The target is a STAS/SEC14 domain-containing protein from Bacillota.

Target sequence: MEIKDLHGKYFLKVDLERNLVYEKPIGYWTSEDVKRLHNDYVEKIVPLFNGEEWAKLCDLSAYKVSMITEDIQDHVEWGWKNAFTTAATVLDKYDNYRSVIELQMKIAAKDKSFKQEFFYKIENAEKWLKTQGF

Starting nanobody, numbered sequentially along the chain: QVQLQESGGGLVQAGGSLRLSCAASGNITSNYNMGWYRQAPGKEREFVAGISPSDHTVYADSVKGRFTISRDNAKNTVYLQMNSLKPEDTAVYYCAVSSNHKLRREEEYEYWGQGTQVTVSS

Backbone model:
Amino acid sequence: MEIKDLHGKYFLKVDLERNLVYEKPIGYWTSEDVKRLHNDYVEKIVPLFNGEEWAKLCDLSAYKVSMITEDIQDHVEWGWKNAFTTAATVLDKYDNYRSVIELQMKIAAKDKSFKQEFFYKIENAEKWLKTQGF
Amino acid sequence: QVQLQESGGGLVQAGGSLRLSCAASGNITSNYNMGWYRQAPGKEREFVAGISPSDHTVYADSVKGRFTISRDNAKNTVYLQMNSLKPEDTAVYYCAVSSNHKLRREEEYEYWGQGTQVTVSS
């Protein structure tokens, strides 16, 4: 299943066999962009996992650092309560703000039990997710 | 090699309670998904409950609200507390281990215990 944002700010792909969501945010984001993303998870994606644990592969290579950390925190907190336990995040190693983006994602997912790892290549994120049971 | 041993089965009257235990080798309960399945005579084995290393739990609709899965990582043991038992809960109960988070998919479970009989009389 694929979902494309009407405003062009993200793509989502759901792999139901793995309980895995591929997420690709694009460009600069506002709180309204996070709200649309969140609604897609609530309405269309998470019910398909039927209470089982699920993970994201989040490709941030086209994402631009944005003032949305609190919105991301709210989304991740809701996700944890709905069996979202694991995220592999791909950064652009040539982005001058990659460390700021990494910090933003770490702050947003501060629960000790939530597993998060960062990568520069999608294939390494895939390999790590498989070691986590996805 | 994973070894699983169920215990705690027996005969109980309807409305009663039993607590099943599944003793696992090593540190299995802290690192792997654990499930309980059951098989009544002449029926296919069916999912009962599952628990992840992160303590997320999933239940079959037929047992939700009556059964509780839990674990004690220090003892490498998973429990199934069964309350308000009914004659239709009569079955052999198996615990199983999976590295996959598809807890309701029987074929994803790699290792199985020998089973323990639960009989609920009316």

Every structure and effect described here is a prediction, and none rests on a binding measurement.

The double replacement S52D/L103S ranks far lower than the starting nanobody, which remains the baseline. Binder S52, in CDR2, hydrogen-bonds to target E53, while L103, in CDR3, uses its backbone to hydrogen-bond to target E52. The mutant cannot be placed reliably on the target, so there are no new contacts to inspect. An aspartate beside E53 would bring like charges together, a plausible source of trouble, but the two replacements cannot be judged separately.

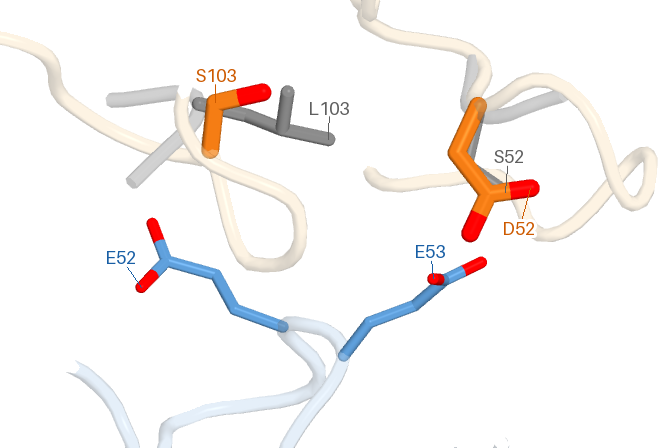
S52D/L103S laid onto the earlier design's pose near target E52 and E53, with old side chains gray, new ones orange and target residues blue. Dashes in these pictures mark polar contacts in a single prediction; the text counts only contacts that most of the models share.

With N100Q/K102I, predicted binding is much weaker. In CDR3, N100 only grazes target G133, but K102 forms a salt bridge with target E52 and hydrogen-bonds to N19 and the backbone of L16. Isoleucine has neither the charge nor the side-chain donor for those jobs, and no dependable binding mode emerges. Losing the lysine is the likelier cause, although N100Q may contribute.

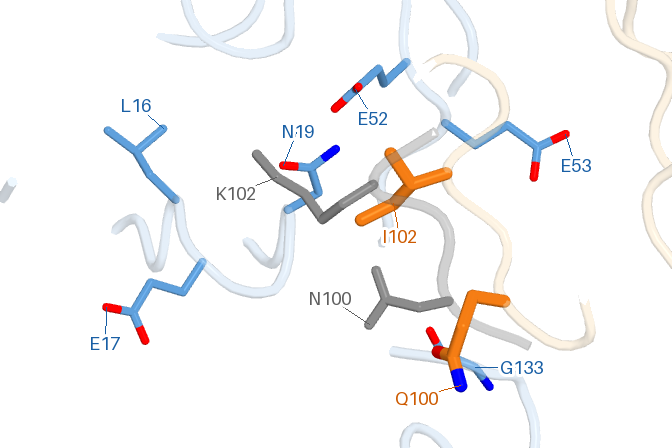
N100Q/K102I with target L16, E17, N19, E52, E53 and G133.

S99R is expected to help and becomes the baseline. This CDR3 position just brushes target G133, whether it holds serine or arginine. The differences appear elsewhere: binder H101 gains a backbone-to-backbone hydrogen bond with G133, and binder H56 loses its hydrogen bond to target E53. The arginine may settle the loop or add useful positive charge near an acidic surface, but its own contacts do not explain the gain.

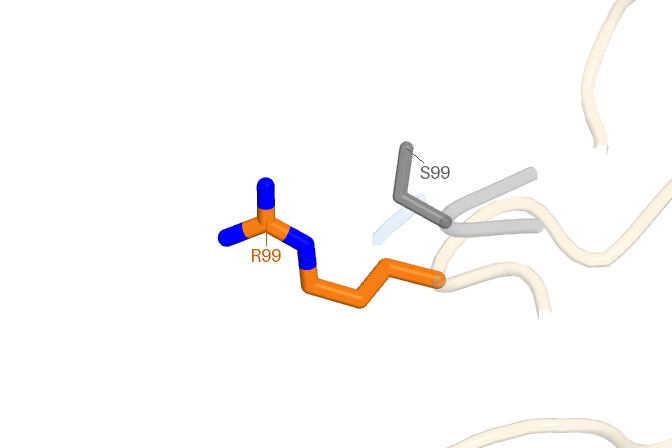
Close-up of S99R, with no target residue near enough to be drawn.

S54P is predicted to impair binding severely. Binder S54, in CDR2, hydrogen-bonds to target E53 and rests against W80, whereas the proline mutant has no trustworthy placement. Proline removes both the hydroxyl and the backbone NH, and it restricts the shapes the loop can adopt. Distortion of CDR2 is a reasonable guess.

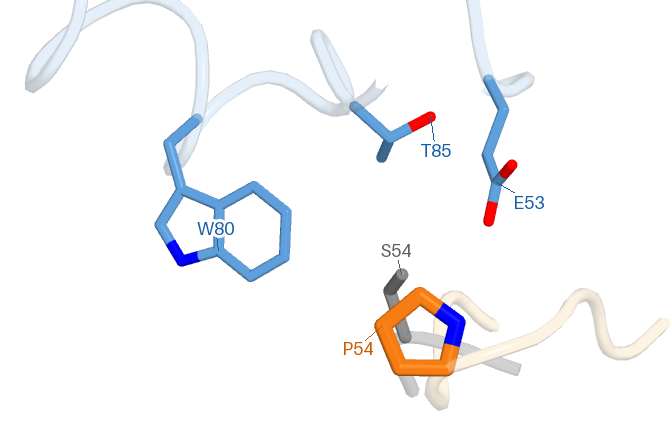
S54P with target E53, W80 and T85.

H101F also ranks far below the baseline. This CDR3 histidine lies against target E53, G133 and F134, hydrogen-bonds to E53 and the backbone of Q132, and makes the backbone bond to G133. Phenylalanine keeps a flat ring but lacks the nitrogens that let histidine pair with polar partners. The model finds no convincing complex, which suggests that an aromatic ring alone is not enough here.

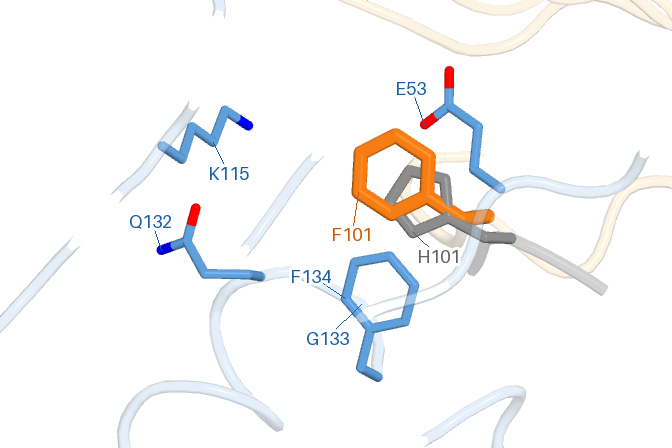
H101F with target E53, K115, Q132, G133 and F134.

N100F/R105M is expected to hurt badly. Binder N100 has only marginal contact with target G133, while R105, further along CDR3, forms a salt bridge with target E17 and hydrogen-bonds to its backbone. Methionine is long and flexible but uncharged, so it cannot supply that bridge, and phenylalanine adds bulk right beside H101. Either could be why the mutant's position on the target becomes uncertain.

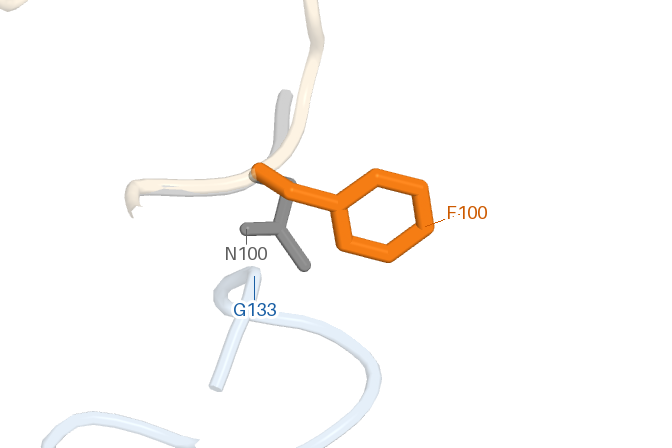
The N100F replacement beside target G133.

Predicted binding drops sharply with V58H. Binder V58, in CDR2, sits against target G51 and E52, and with histidine there the nanobody no longer docks in a well-defined way. Glycine has no side chain, so a neighbour can come very close to its backbone. A compact valine probably suits that spot better than a larger, more polar ring.

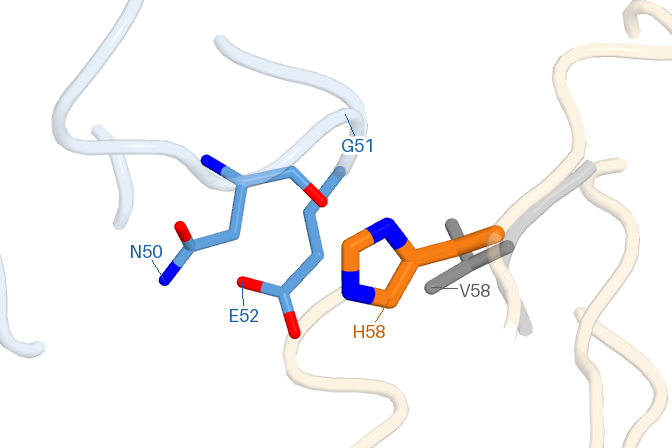
V58H with target N50, G51 and E52.

S54L/H56R is predicted to improve binding, and both CDR2 replacements join S99R in the baseline. L54 gives up the serine's hydrogen bond to target E53 but leans on T85 as well as W80. R56 keeps the histidine's contact with target A83 and its hydrogen bond to the W80 backbone. It no longer packs against W80, instead touching E53 and T85 and forming a salt bridge with E53.

Elsewhere, binder K102 gains packing against target N19, and S52 loses its packing against E53. The pair looks complementary, with leucine covering nonpolar surface and arginine taking up the acid, though this mutant cannot apportion the credit.

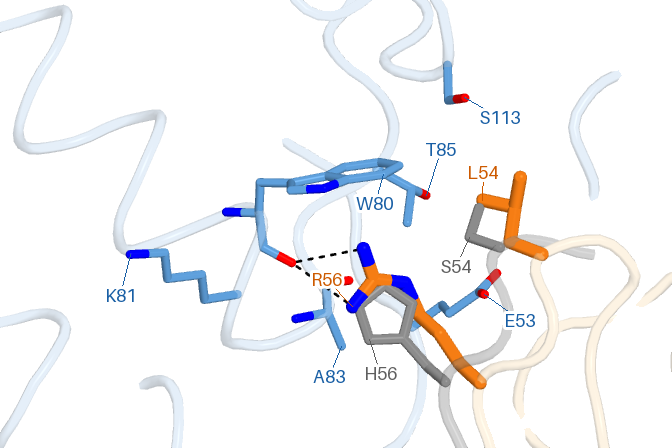
S54L/H56R with target E53, W80, K81, A83, T85 and S113.

R105K ranks higher and is carried forward. Lysine retains the salt bridge with target E17, while the arginine's packing against E17 and hydrogen bond to its backbone disappear. Nearby, binder L103 now packs against target E52. The positive charge seems to be what matters at 105, and the slimmer side chain may let this stretch of CDR3 sit more comfortably.

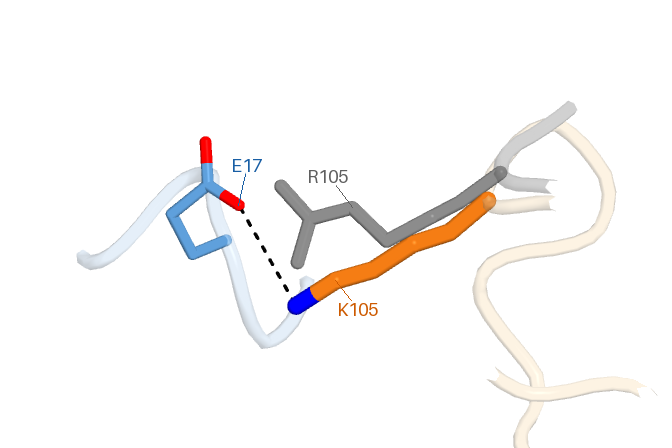
R105K beside target E17.

For R56W/V58N, predicted binding is far weaker. W56 spreads across target E53, K81, N82 and A83, but loses the salt bridge to E53 and the hydrogen bond to the W80 backbone. N58 trades the valine's packing against target G51 and E52 for a hydrogen bond to the backbone of N50.

The effects reach CDR3, where binder R104 loses its own hydrogen bond and packing with N50, along with its salt bridge to E52. Binder S52 and L54 pick up contact with E53, apparently too little to compensate. The loss of charge pairing may explain the result, but neither replacement can be singled out.

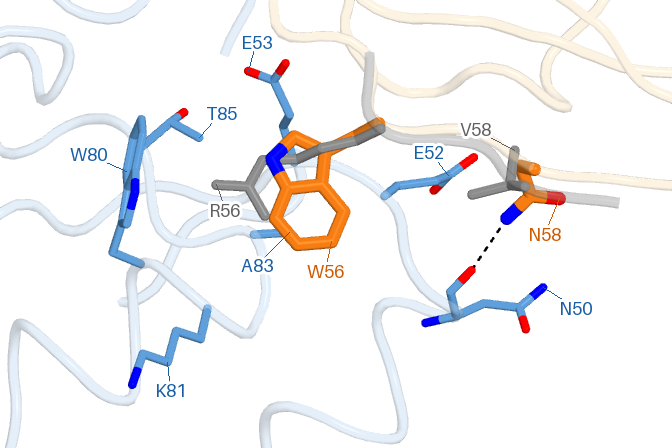
R56W/V58N with target N50, E52, E53, W80, K81, A83 and T85.

E107S leaves predicted binding about the same, and the baseline keeps E107. Neither side chain at this CDR3 position makes a lasting contact with the target. Removing a negative charge might seem attractive against so many glutamates, but it brings no evident benefit here. Binder L103 loses its packing against target E52, which suggests that this contact is dispensable.

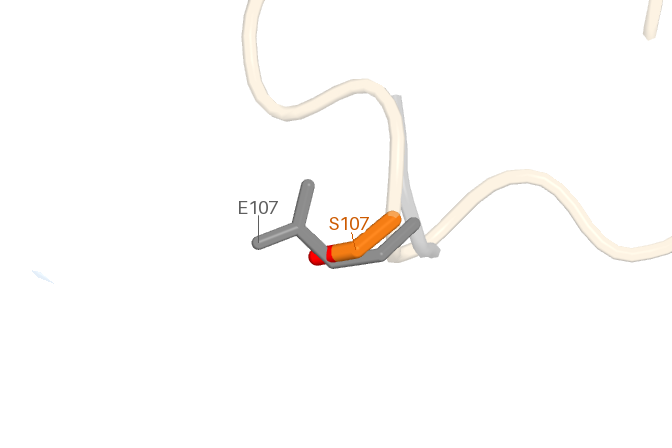
Close-up of E107S, with no target residue within drawing range.

H101R/K102R is expected to hurt. R101 keeps the links to target Q132, G133 and F134, adds a hydrogen bond to T85, and exchanges the histidine's hydrogen bond and packing with E53 for a salt bridge. R102 still pairs with target E52 and the L16 backbone. It gains packing against E52 and a hydrogen bond to the E17 backbone, but loses the hydrogen bond to N19 and the packing against E17. Binder L103 also slips off E52.

These new contacts look respectable and do not readily explain the decline. Neighbouring arginines may simply fit less precisely than histidine and lysine.

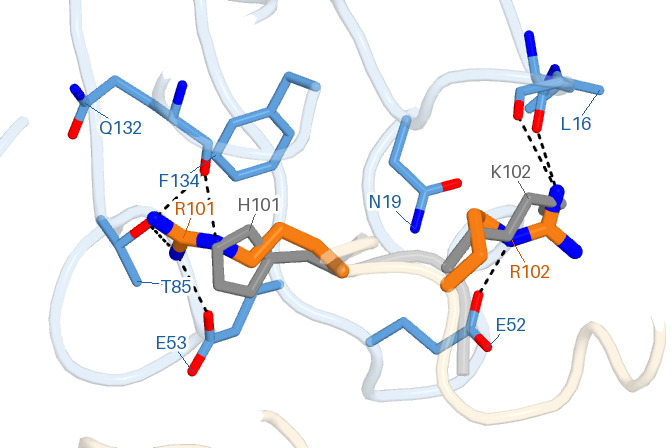
H101R/K102R with target L16, E17, N19, E52, E53, T85, Q132 and F134.

L54R/H101P ranks much lower. R54 forms a salt bridge with target E53 and still touches T85, but leaves W80. P101 lies against target N19, E53 and F134, with none of the histidine's hydrogen bonds to E53, Q132 or G133, and L103 again loses its packing against E52. Proline cannot donate a hydrogen bond, so its share of the damage would fit the H101F result. Whatever R54 contributes, the extra salt bridge does not rescue the pair.

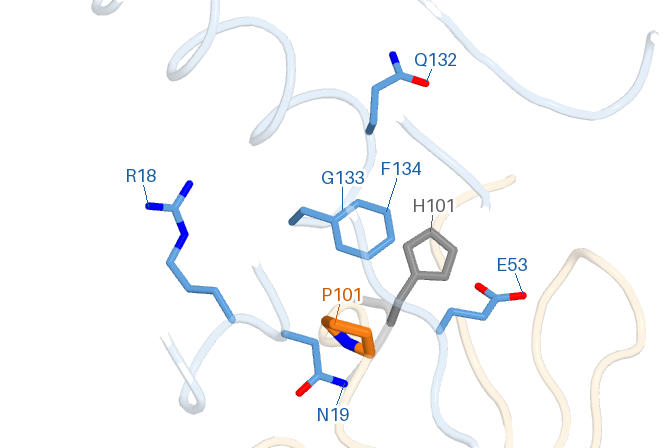
The H101P replacement with target R18, N19, E53, Q132, G133 and F134.

E110D is predicted to impair binding greatly. This is a surprise, since the charge is unchanged and neither residue at this CDR3 position steadily touches the target. Binder H101 loses its backbone bond to target G133, and L103 its packing against E52. The longer glutamate might support the loop's shape from within the nanobody, but the contacts do not account for so large an effect.

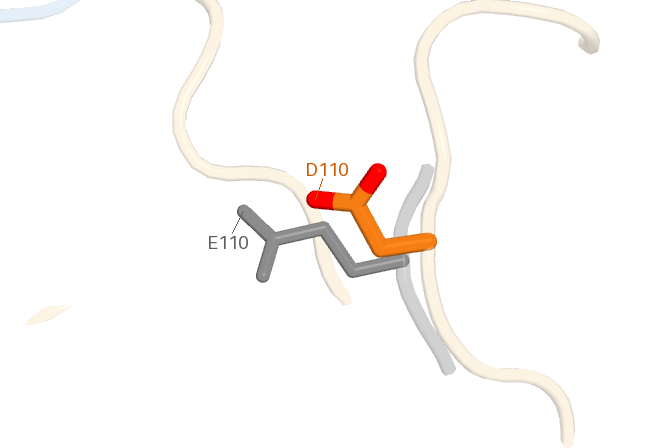
Close-up of E110D, where no target residue lies close enough to show.

With L54Q, predicted binding is weaker. The leucine rests on target W80 and T85, whereas glutamine leaves both and makes only glancing contact with E53. The two side chains are broadly similar in size, so the comparison points to the value of a nonpolar group against the tryptophan. It also suggests that leucine did useful work in S54L/H56R.

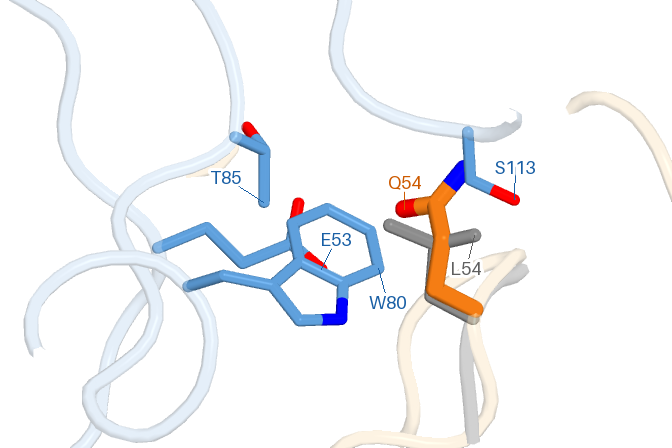
L54Q with target E53, W80, T85 and S113.

V58L ranks below the baseline. Leucine touches target G51 and E52 just as valine does, but CDR3 suffers: R104 loses its salt bridge to E52, L103 its packing against E52, and H101 its backbone bond to G133. The extra carbon may nudge the nanobody out of its preferred seat. Together with V58H and the asparagine in R56W/V58N, this suggests that position 58 favors a side chain that is both small and nonpolar.

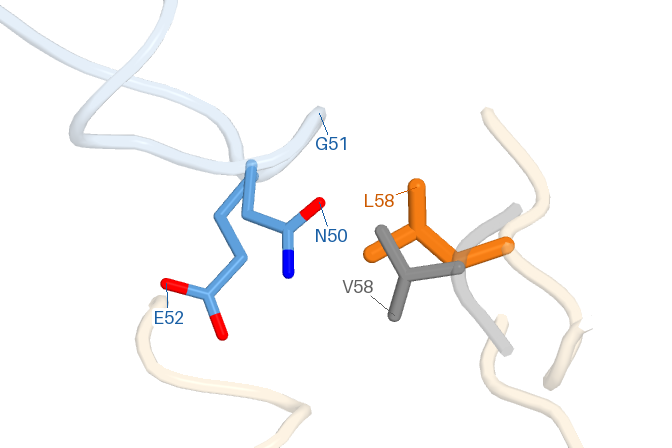
V58L with target N50, G51 and E52.

R104Y is expected to weaken binding. Tyrosine preserves much of what this CDR3 arginine does, including packing against target N50 and E52, the hydrogen bond to the N50 backbone, and the bond from its own backbone to E52. It cannot form the salt bridge with E52, however. Binder V58 also loses contact with E52, and H101 its backbone bond to G133. The missing positive charge is the simplest explanation.

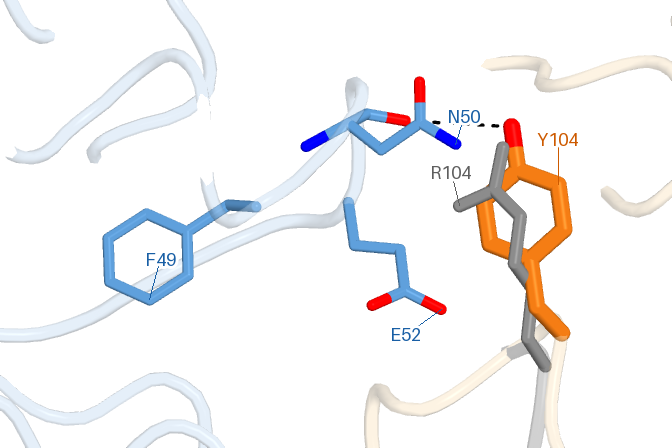
R104Y with target F49, N50 and E52.

The best design overall is therefore S54L/H56R/S99R/R105K, which ranks far above the starting nanobody and has a confidently predicted interface.

Final sequence: QVQLQESGGGLVQAGGSLRLSCAASGNITSNYNMGWYRQAPGKEREFVAGISPLDRTVYADSVKGRFTISRDNAKNTVYLQMNSLKPEDTAVYYCAVSRNHKLRKEEEYEYWGQGTQVTVSS

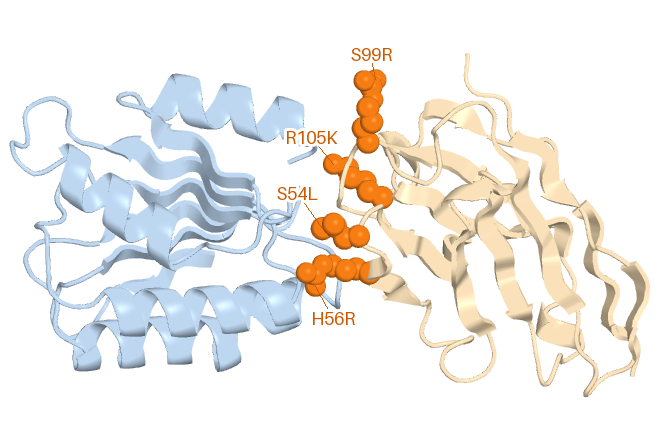
The whole final complex, with the target pale blue, the binder pale orange and side chains that differ from the start shown as orange spheres.

Against this target, the predictions favor a binder that brings well-placed positive charges to the loop glutamates E17, E52 and E53. In CDR3, that means K102 and R104 pairing with E52 and a positive residue at 105 pairing with E17, where lysine ranks above arginine. H101 links E53 to the end of the target chain at Q132, G133 and F134, and every mutant that replaces it ranks lower. The backbone of L103 adds a hydrogen bond to E52, while R99 appears to help indirectly.

In CDR2, the favored arrangement is a small hydrogen-bonding S52 and a positive R56 at target E53, a nonpolar L54 against W80 and T85, and a compact V58 against G51 and E52.

The predictions argue against proline at 54, swapping L54 for glutamine, a larger or polar residue at 58, and a ring without hydrogen-bonding groups at 101. Removing the positive charge at 104 is disfavored too. The same probably holds at 56, 102 and 105, and for adding an acid at 52, although that evidence comes only from double mutants. Extra arginines bring no automatic gain, and E110 is best left alone even though it makes no steady contact with the target.